A lone phenylalanine sat among the acidic side chains of this largely helical binding site. It belonged to the target, a colicin D immunity protein domain-containing protein from Eubacteriales, and facing it was a 64-residue minibinder. Every structure and binding effect described here was predicted by computer, and none was measured.

Target sequence: MNELQNILWRIAEFLGDEAAKENDLSLWLEFFICENYETISAISADIARFLNDDIVDICEQTEPGLEGTQFRKQIADAYYKLLEMVKRVNDANAHQ

Starting binder: SERMKDVAILKLILHALFEKALKKNGKITKKTTYEVFAVYRSIRQGFKAGKVDLKEALEEVINN

A model of the two together, with the target as the first chain:
């Protein structure tokens, strides 16, 4: 499972668990994207940029011990955009 | 690329913040992680706003 699949899995796990804490996911995402930016960028520069700009910006809005409805909606919307970007990369690789 | 260089420096800043916190507290807890990311986010946002130079920020974290 590559780094991108780890991100997809972790977000899906969060979205499927109403009890999961948004700050736990947000800090994990910020750390993981930062650590793996070069590797992800080698897969797709557009995906790496989307993760580091759009998703990380969503994560920065979270605070320890605080939960809201906006983070879950925003991350769900970003997740579906990410899935579409991944599909485009996979389709492009299949036609090489 | 320019973006790749900026992210590399941000990664170094994050690592330096964690090392500093480890030295100060003896371990990394959930509270320590929250405190590190509060500083990291401030630096990253300052950089995006054109108000922070990343190399200077790294030097500040290492030296203080």
């Amino acid at each position: 499972m590559n780094e991108l699949q780890n991100i997809l899995w972790r977000i899906a796990e969060f979205l499927g668990d109403e009890a999961a804490k948004e700050n736990d996911l947000s800090l994990w995402l910020e750390f993981f994207i930062c650590e793996n930016y070069e590797t992800i960028s080698a897969i797709s520069a557009d995906i790496a940029r989307f993760l580091n700009d759009d998703i990380v910006d969503i994560c920065e809005q979270t605070e320890p011990g605080l939960e809201g409805t906006q983070f879950r909606k925003q991350i769900a919307d970003a997740y579906y955009k990410l899935l579409e970007m991944v599909k485009r990369v996979n389709d492009a690789n299949a036609h090489q | 690329s320019e973006r790749m260089k900026d992210v590399a420096i941000l990664k170094l800043i994050l690592h330096a913040l964690f090392e500093k916190a480890l030295k100060k507290n003896g371990k990394i807890t959930k509270k320590t992680t929250y405190e590190v990311f509060a500083v990291y986010r401030s630096i990253r946002q300052g950089f995006k706003a054109g108000k922070v130079d990343l190399k200077e920020a790294l030097e500040e974290v290492i030296n203080n």

The binder began with its first helix against the target's Cys34, Glu35 and Tyr37. Its second helix ran past the target's Leu27 and that phenylalanine, Phe31, toward Asp57 and Glu60. Each round altered only the binder, starting from the best design so far.

The first round changed His15 to Asn, Arg41 to Ile, Arg44 to Met and Lys48 to Arg. All the old residues had engaged target acids: His15 at Glu35, Arg41 at Glu30, Arg44 at Asp57 and Glu60, and Lys48 at Asp57. What these changes did, basically, was reduce predicted binding sharply. No reliable complex emerged. Trading arginines for hydrophobic residues beside so much negative charge was a plausible cause.

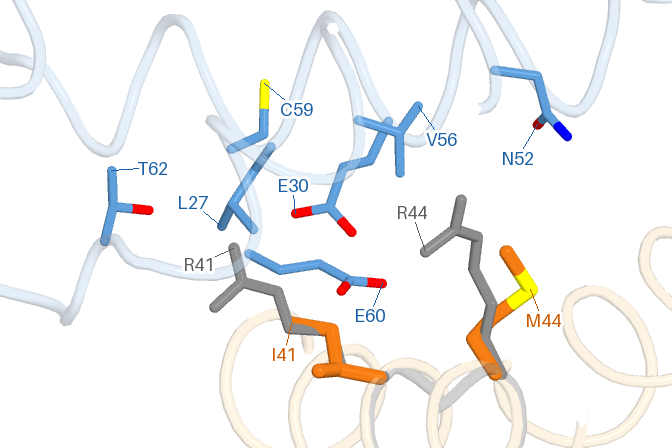
Arg41 to Ile and Arg44 to Met, overlaid on the earlier pose near the target's Glu30 and Glu60, with old side chains gray, new ones orange and target residues blue. In every panel, a dashed line is a polar contact in that particular model; the discussion ignores those that don't recur across predictions.

The second round changed Arg3 to Lys, Met4 to Phe, Leu14 to Arg and Tyr34 to Glu. On the target, Arg3 had paired with Asp53, Met4 had touched Tyr37 and Glu38, Leu14 had met Cys34, and Tyr34 had covered Leu27 and Pro64. These changes, applied together, yielded a much looser predicted binder. Its placement was uncertain, perhaps because charges now occupied nonpolar contacts.

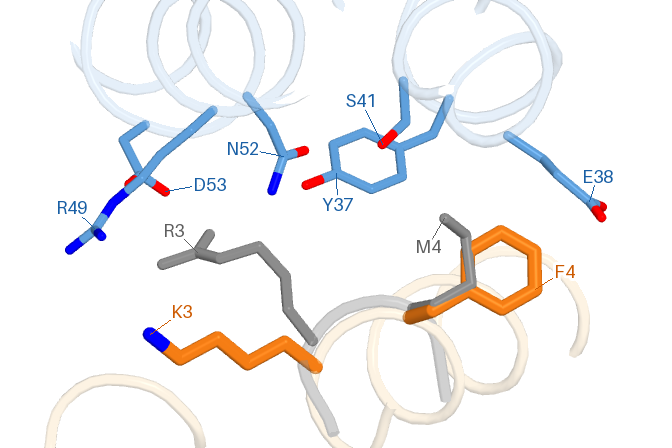
Arg3 to Lys and Met4 to Phe, overlaid on the earlier pose near the target's Tyr37, Glu38 and Asp53.

The third round changed Leu10 to Tyr and Arg41 to His. Leu10 had only grazed the target's Cys34, whereas Arg41 had bridged to Glu30 and hydrogen-bonded to the backbone of Cys59 and Thr62. This binder was expected to bind less avidly than the starting design. Its contacts could not be trusted, but histidine, shorter and usually neutral, seemed a poor substitute for arginine.

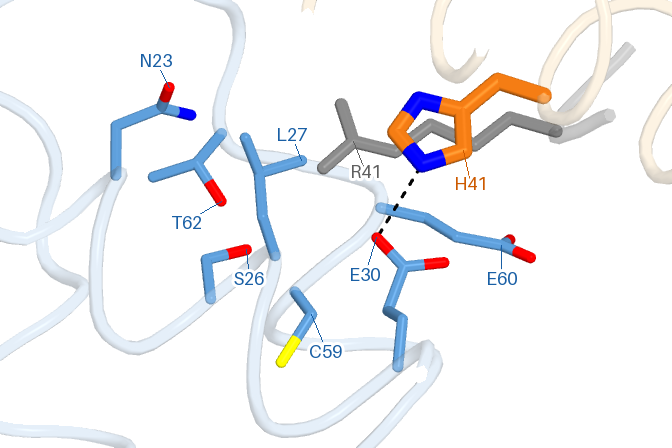
Arg41 to His, with the target's Glu30, Cys59 and Thr62.

The fourth round changed Val7 to Ile, His15 to Asn, Phe37 to Ile and Lys48 to Ala. Their respective target partners had been Tyr37, Glu35, the patch of Leu27, Glu30 and Phe31, and Asp57. The variant was dropped, with far worse predicted binding. It found no convincing position, and blame could not be divided among the changes.

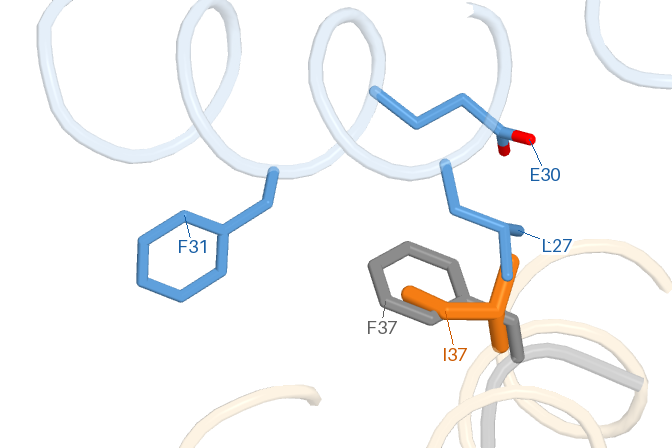
Phe37 to Ile, overlaid on the earlier pose beside the target's Leu27, Glu30 and Phe31.

The fifth round changed only Tyr34 to Asn, replacing the ring that lay against the target's Leu27 and Pro64. Swapping in asparagine left a much weaker binder in the prediction. The complex was poorly defined, suggesting that the starting design relied on that ring's packing.

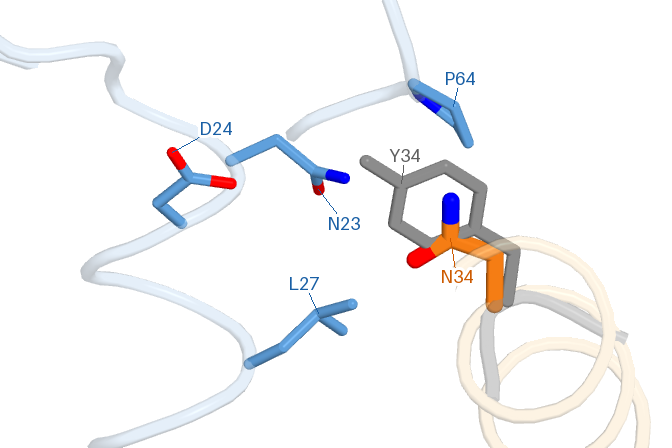
Tyr34 to Asn, overlaid on the earlier pose near the target's Leu27 and Pro64.

The sixth round changed Leu14 to Asn and Phe37 to Leu. Leu14 had rested on the target's Cys34, and Phe37 on Leu27, Glu30 and Phe31. With this pair, the modelled association seemed to deteriorate greatly. No dependable arrangement appeared, although a polar amide at position 14 may have been costly to bury.

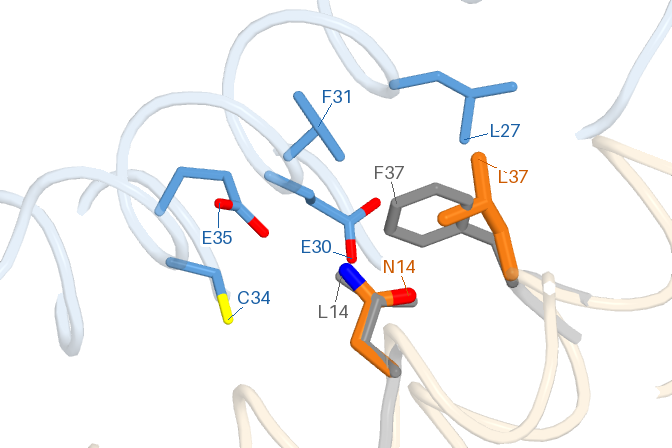
Phe37 to Leu and Leu14 to Asn, overlaid on the earlier pose near the target's Phe31 and Cys34.

The seventh round changed Phe37 to Ala, removing the ring from the target's Leu27, Glu30 and Phe31. What this did, basically, was boost predicted binding, and the variant became the best design so far. Ala37 still touched the target's Phe31. The binder's Phe18 now reached Phe31 too, and its Tyr40 settled on the target's Glu30 and Cys34, although Lys11, His15 and Arg41 each gave up some contact. The small side chain probably let the helices seat better. Isoleucine and leucine may have been too bulky, but neither had been tested alone.

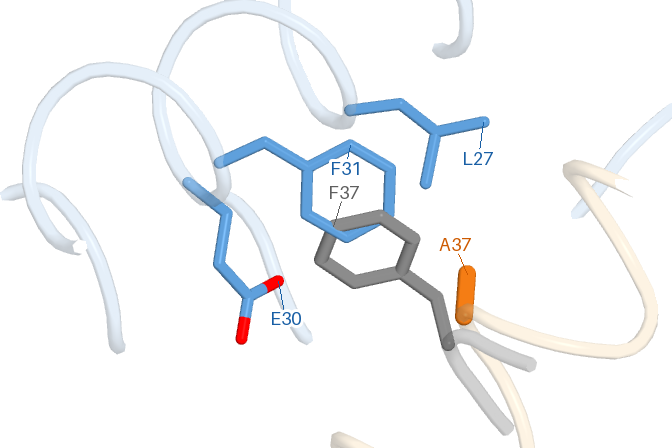
Phe37 to Ala, with the target's Leu27, Glu30 and Phe31.

The eighth round changed Val7 to Ile and Lys11 to Arg. Val7 had touched the target's Tyr37, and Lys11 had held Glu35 through a salt bridge and a backbone hydrogen bond. Applied to the Ala37 design, the pair yielded a looser predicted binder. Ile7 kept its contact, but Arg11 merely lay against the target's Cys34 and Glu35. The lost polar bonds were a likely cause, since keeping a charge need not preserve its geometry.

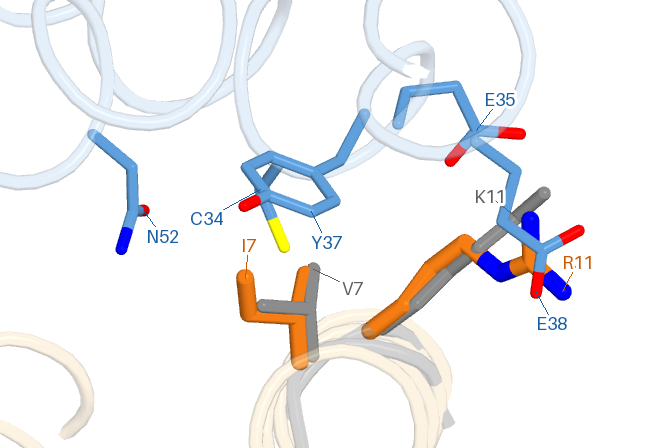
Lys11 to Arg and Val7 to Ile, with the target's Cys34, Glu35 and Tyr37.

The ninth round changed Leu14 to Phe and Arg41 to His. Leu14 now sat against the target's Phe31, and Arg41 still linked Glu30 with the Cys59 and Thr62 backbone. This binder was expected to bind far less avidly than the best design so far. Its position was unresolved. Histidine again may have fallen short, or the added ring may have crowded the interface.

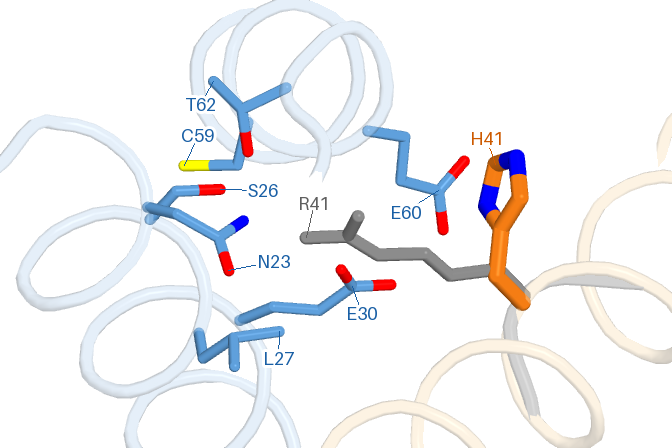
Arg41 to His, overlaid on the earlier pose near the target's Glu30, Cys59 and Thr62.

The tenth round changed Lys11 to Arg, Lys30 to Arg, Tyr34 to Asp and Arg41 to Leu. The lysines had paired with the target's Glu35 and Asp24, Tyr34 had touched Leu27 and Pro64, and Arg41 had paired with Glu30. This variant was discarded for much worse predicted binding. No credible complex formed, possibly because adding an acid and removing a base both disfavored an acidic surface.

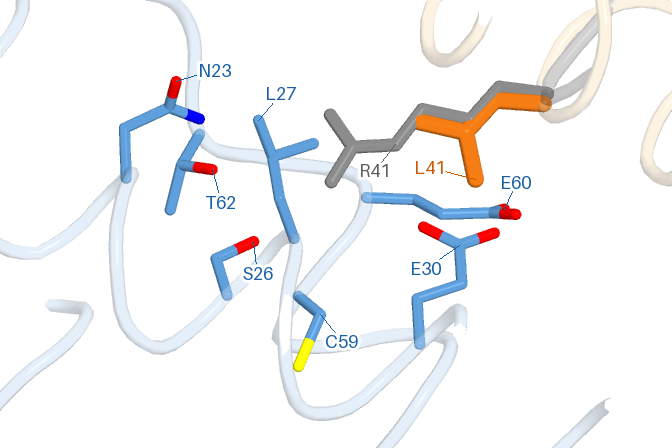
Arg41 to Leu, overlaid on the earlier pose near the target's Glu30 and Glu60.

The eleventh round changed Leu10 to Thr and Lys30 to Glu. Leu10 had brushed the target's Cys34, and Lys30 had formed a salt bridge with Asp24. Swapping in these residues left a weaker predicted binder. Thr10 remained marginal, while Glu30 put negative charge beside the target's Asp24. That repulsion was the likelier explanation, though the binder's Tyr40 also lost its contact with the target's Glu30.

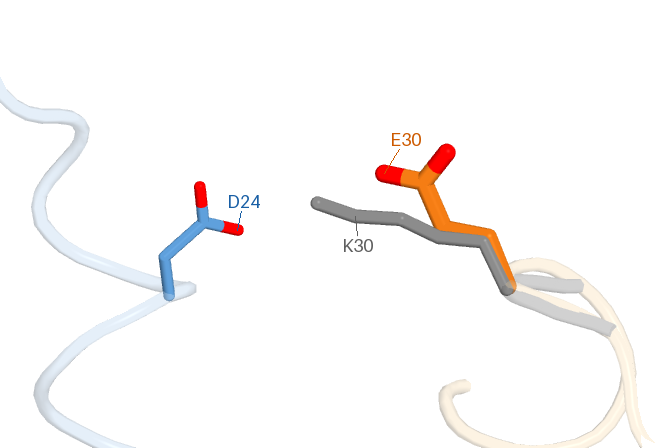
Lys30 to Glu, with the target's Asp24.

The twelfth round changed Arg44 to Thr. The arginine had bridged the target's Asp57 and Glu60, leaned on Val56 and hydrogen-bonded to the Asn52 backbone. With this single change, the computed association seemed to deteriorate severely. The binder had no trustworthy placement, presumably because short, neutral threonine could supply neither the reach nor the charge.

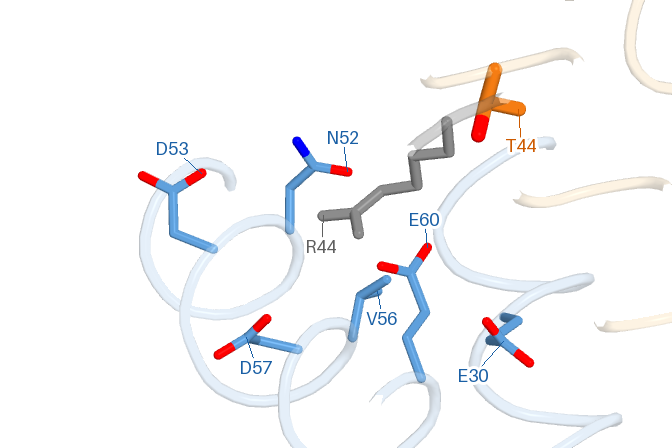
Arg44 to Thr, with the target's Asn52, Val56, Asp57 and Glu60.

The thirteenth round changed Arg3 to Tyr, Leu10 to Arg, Lys11 to Leu and Arg41 to Met. Leu10 had lain at the edge of the target's Cys34, and the three basic residues had paired with its Asp53, Glu35 and Glu30, respectively. What this set did, basically, was cut predicted binding heavily. The docking was unreliable, plausibly because those acids had lost their partners together.

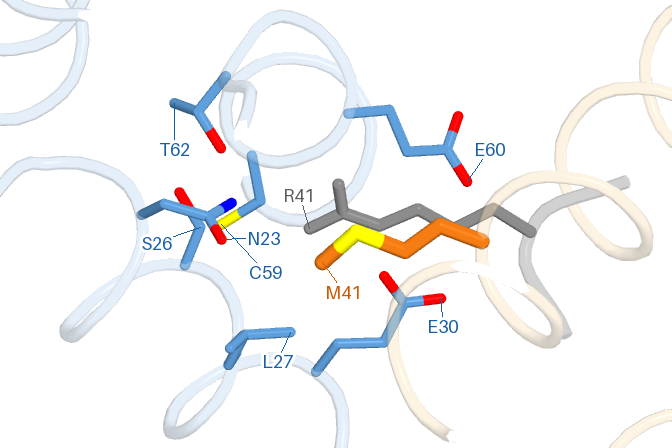
Arg41 to Met, with the target's Glu30, Cys59 and Glu60.

The fourteenth round changed Met4 to Leu and Leu22 to Lys. Met4 had rested on the target's Tyr37 and Glu38, while Leu22 had made no lasting contact. Applied together, they yielded a tighter predicted binder, and both were carried forward. Leu4 kept the same partners, and Lys22 stayed clear of the target. The binder's Arg41 and Gln45 gained hydrogen bonds to the target's Glu60 backbone and Asp57, respectively, while Tyr40 and Arg44 lost some packing. These shifts did not clearly explain the gain.

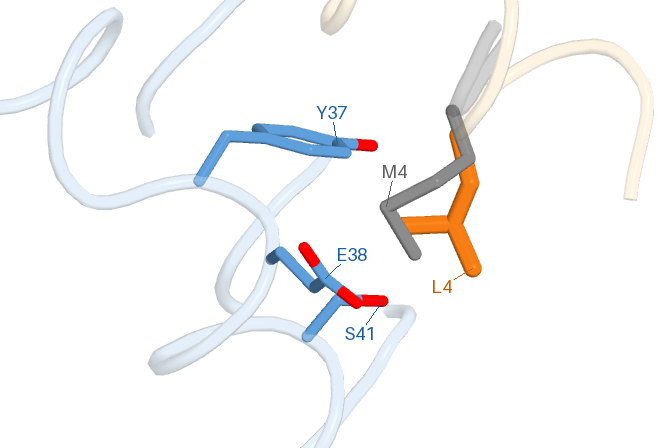
Met4 to Leu, with the target's Tyr37 and Glu38.

The fifteenth round changed Arg3 to Asn, Lys11 to Phe, Arg41 to Val and Lys48 to Val. These had formed salt bridges with the target's Asp53, Glu35, Glu30 and Asp57, in that order. The resulting binder was expected to bind much less avidly than the best design so far. Its orientation was doubtful, probably reflecting so broad a loss of complementary charge.

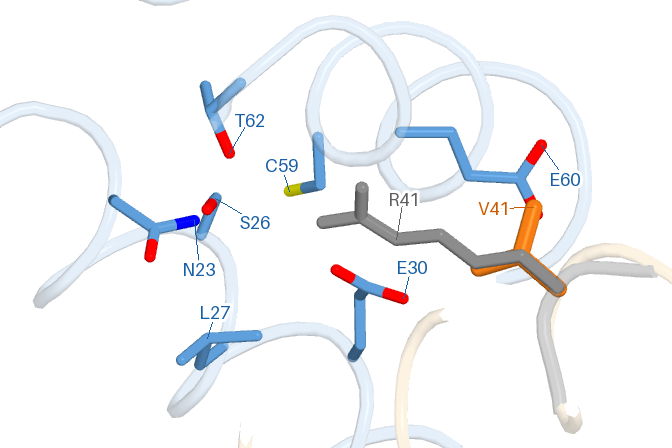
Arg41 to Val, overlaid on the earlier pose near the target's Glu30 and Glu60.

The sixteenth round changed Arg3 to Glu and Gln45 to Arg. Arg3 had touched the target's Tyr37 and paired with Asp53, but also sat close to the positive Arg49. Gln45 had hydrogen-bonded to the target's Asp57 and Glu60. This variant was a keeper, predicted to bind better. Glu3 lay against the target's Arg49, and Arg45 engaged Glu60 through a salt bridge and a backbone hydrogen bond. The binder's Ala37 also reached the target's Leu27, and Arg41 bonded to Ser26. Relieved repulsion, the new charge pair or both could have helped.

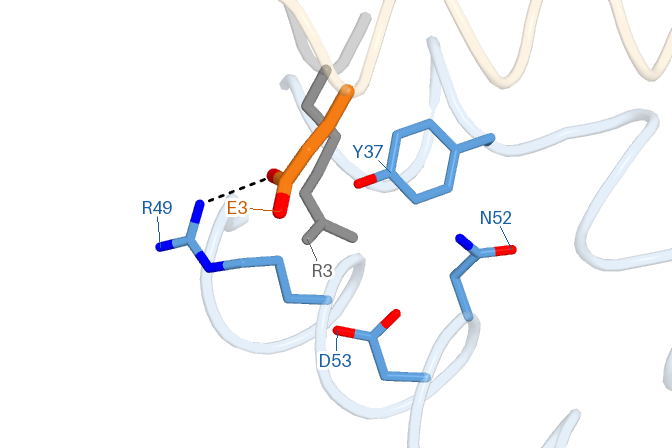
Arg3 to Glu, with the target's Tyr37, Arg49 and Asp53.

The seventeenth round changed Leu12 to Glu, Glu19 to Ala, Tyr34 to Asn and Ser42 to Ala. Only Tyr34 had been in steady contact with the target, at Leu27 and Pro64. Swapping in all four left a stronger predicted binder, which became the best design so far. Asn34 retained the target's Pro64 and hydrogen-bonded to Asn23, the binder's Lys30 regained its bridge to Asp24, and the other new residues stayed off the interface. Asn34 alone had fared very badly in the starting design, so its effect evidently depended on the surrounding sequence.

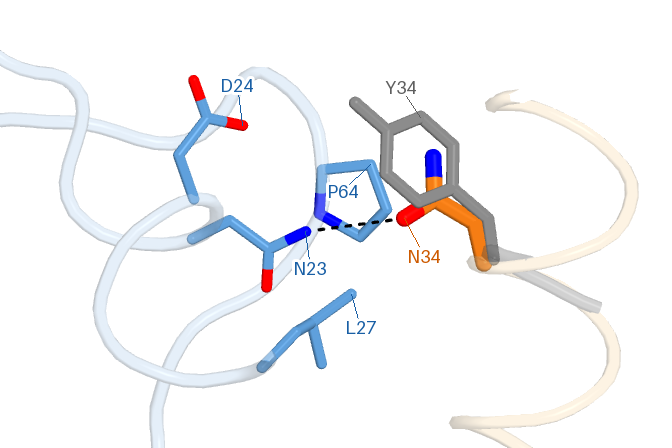
Tyr34 to Asn, with the target's Asn23, Leu27 and Pro64.

The eighteenth round changed Lys30 to Ile, Tyr40 to Phe, Arg41 to Gln and Arg45 to Asn. Tyr40 had lain on the target's Glu30 and Cys34, and the basic residues had paired with its Asp24, Glu30 and Glu60, respectively. With these changes, the predicted association seemed to deteriorate drastically. No well-defined complex remained, suggesting that neutral replacements could not stand in for those charges.

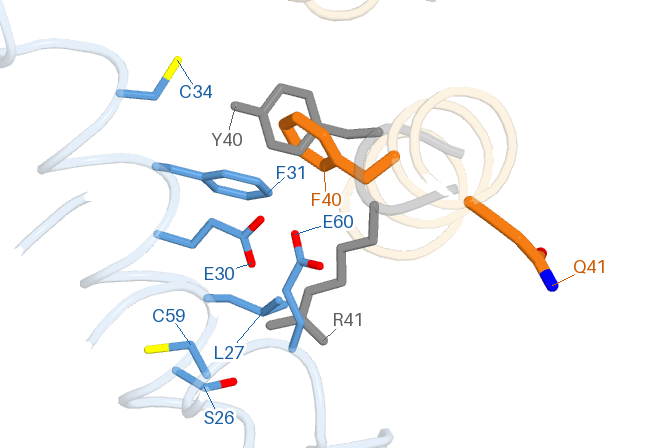
Arg41 to Gln and Tyr40 to Phe, overlaid on the earlier pose near the target's Glu30, Cys34 and Glu60.

The best design overall came from the seventeenth round. It had a confidently modelled interface and was predicted to bind far better than the starting binder.

Final binder: SEELKDVAILKEILHALFAKAKKKNGKITKKTTNEVAAVYRAIRRGFKAGKVDLKEALEEVINN

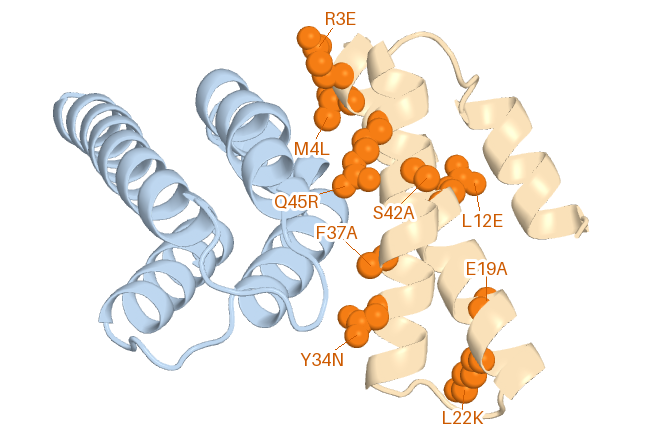
The final complex, with the target pale blue, the binder pale orange and side chains that differ from the start as orange spheres.

The predictions favored long, positive side chains facing the target's acids. The binder's Arg44, spanning the target's Asp57 and Glu60, had the most direct support. Arg41 served the target's Glu30 and the Cys59 and Thr62 backbone, and every variant replacing it did worse, though always alongside other changes. Lys11, Lys30 and Arg45 paired with the target's Glu35, Asp24 and Glu60. Position 3 was an exception, accepting glutamate near the target's Arg49.

Around the target's Phe31 and Cys34, the predictions favored a small Ala37 flanked by the binder's Leu14, Phe18 and Tyr40, with Leu4 and Val7 covering the target's Tyr37. Position 34 accepted tyrosine, or asparagine in the later sequence. The changes to avoid were stripping the central arginines, placing an acid beside the target's Asp24 and, probably, crowding position 37.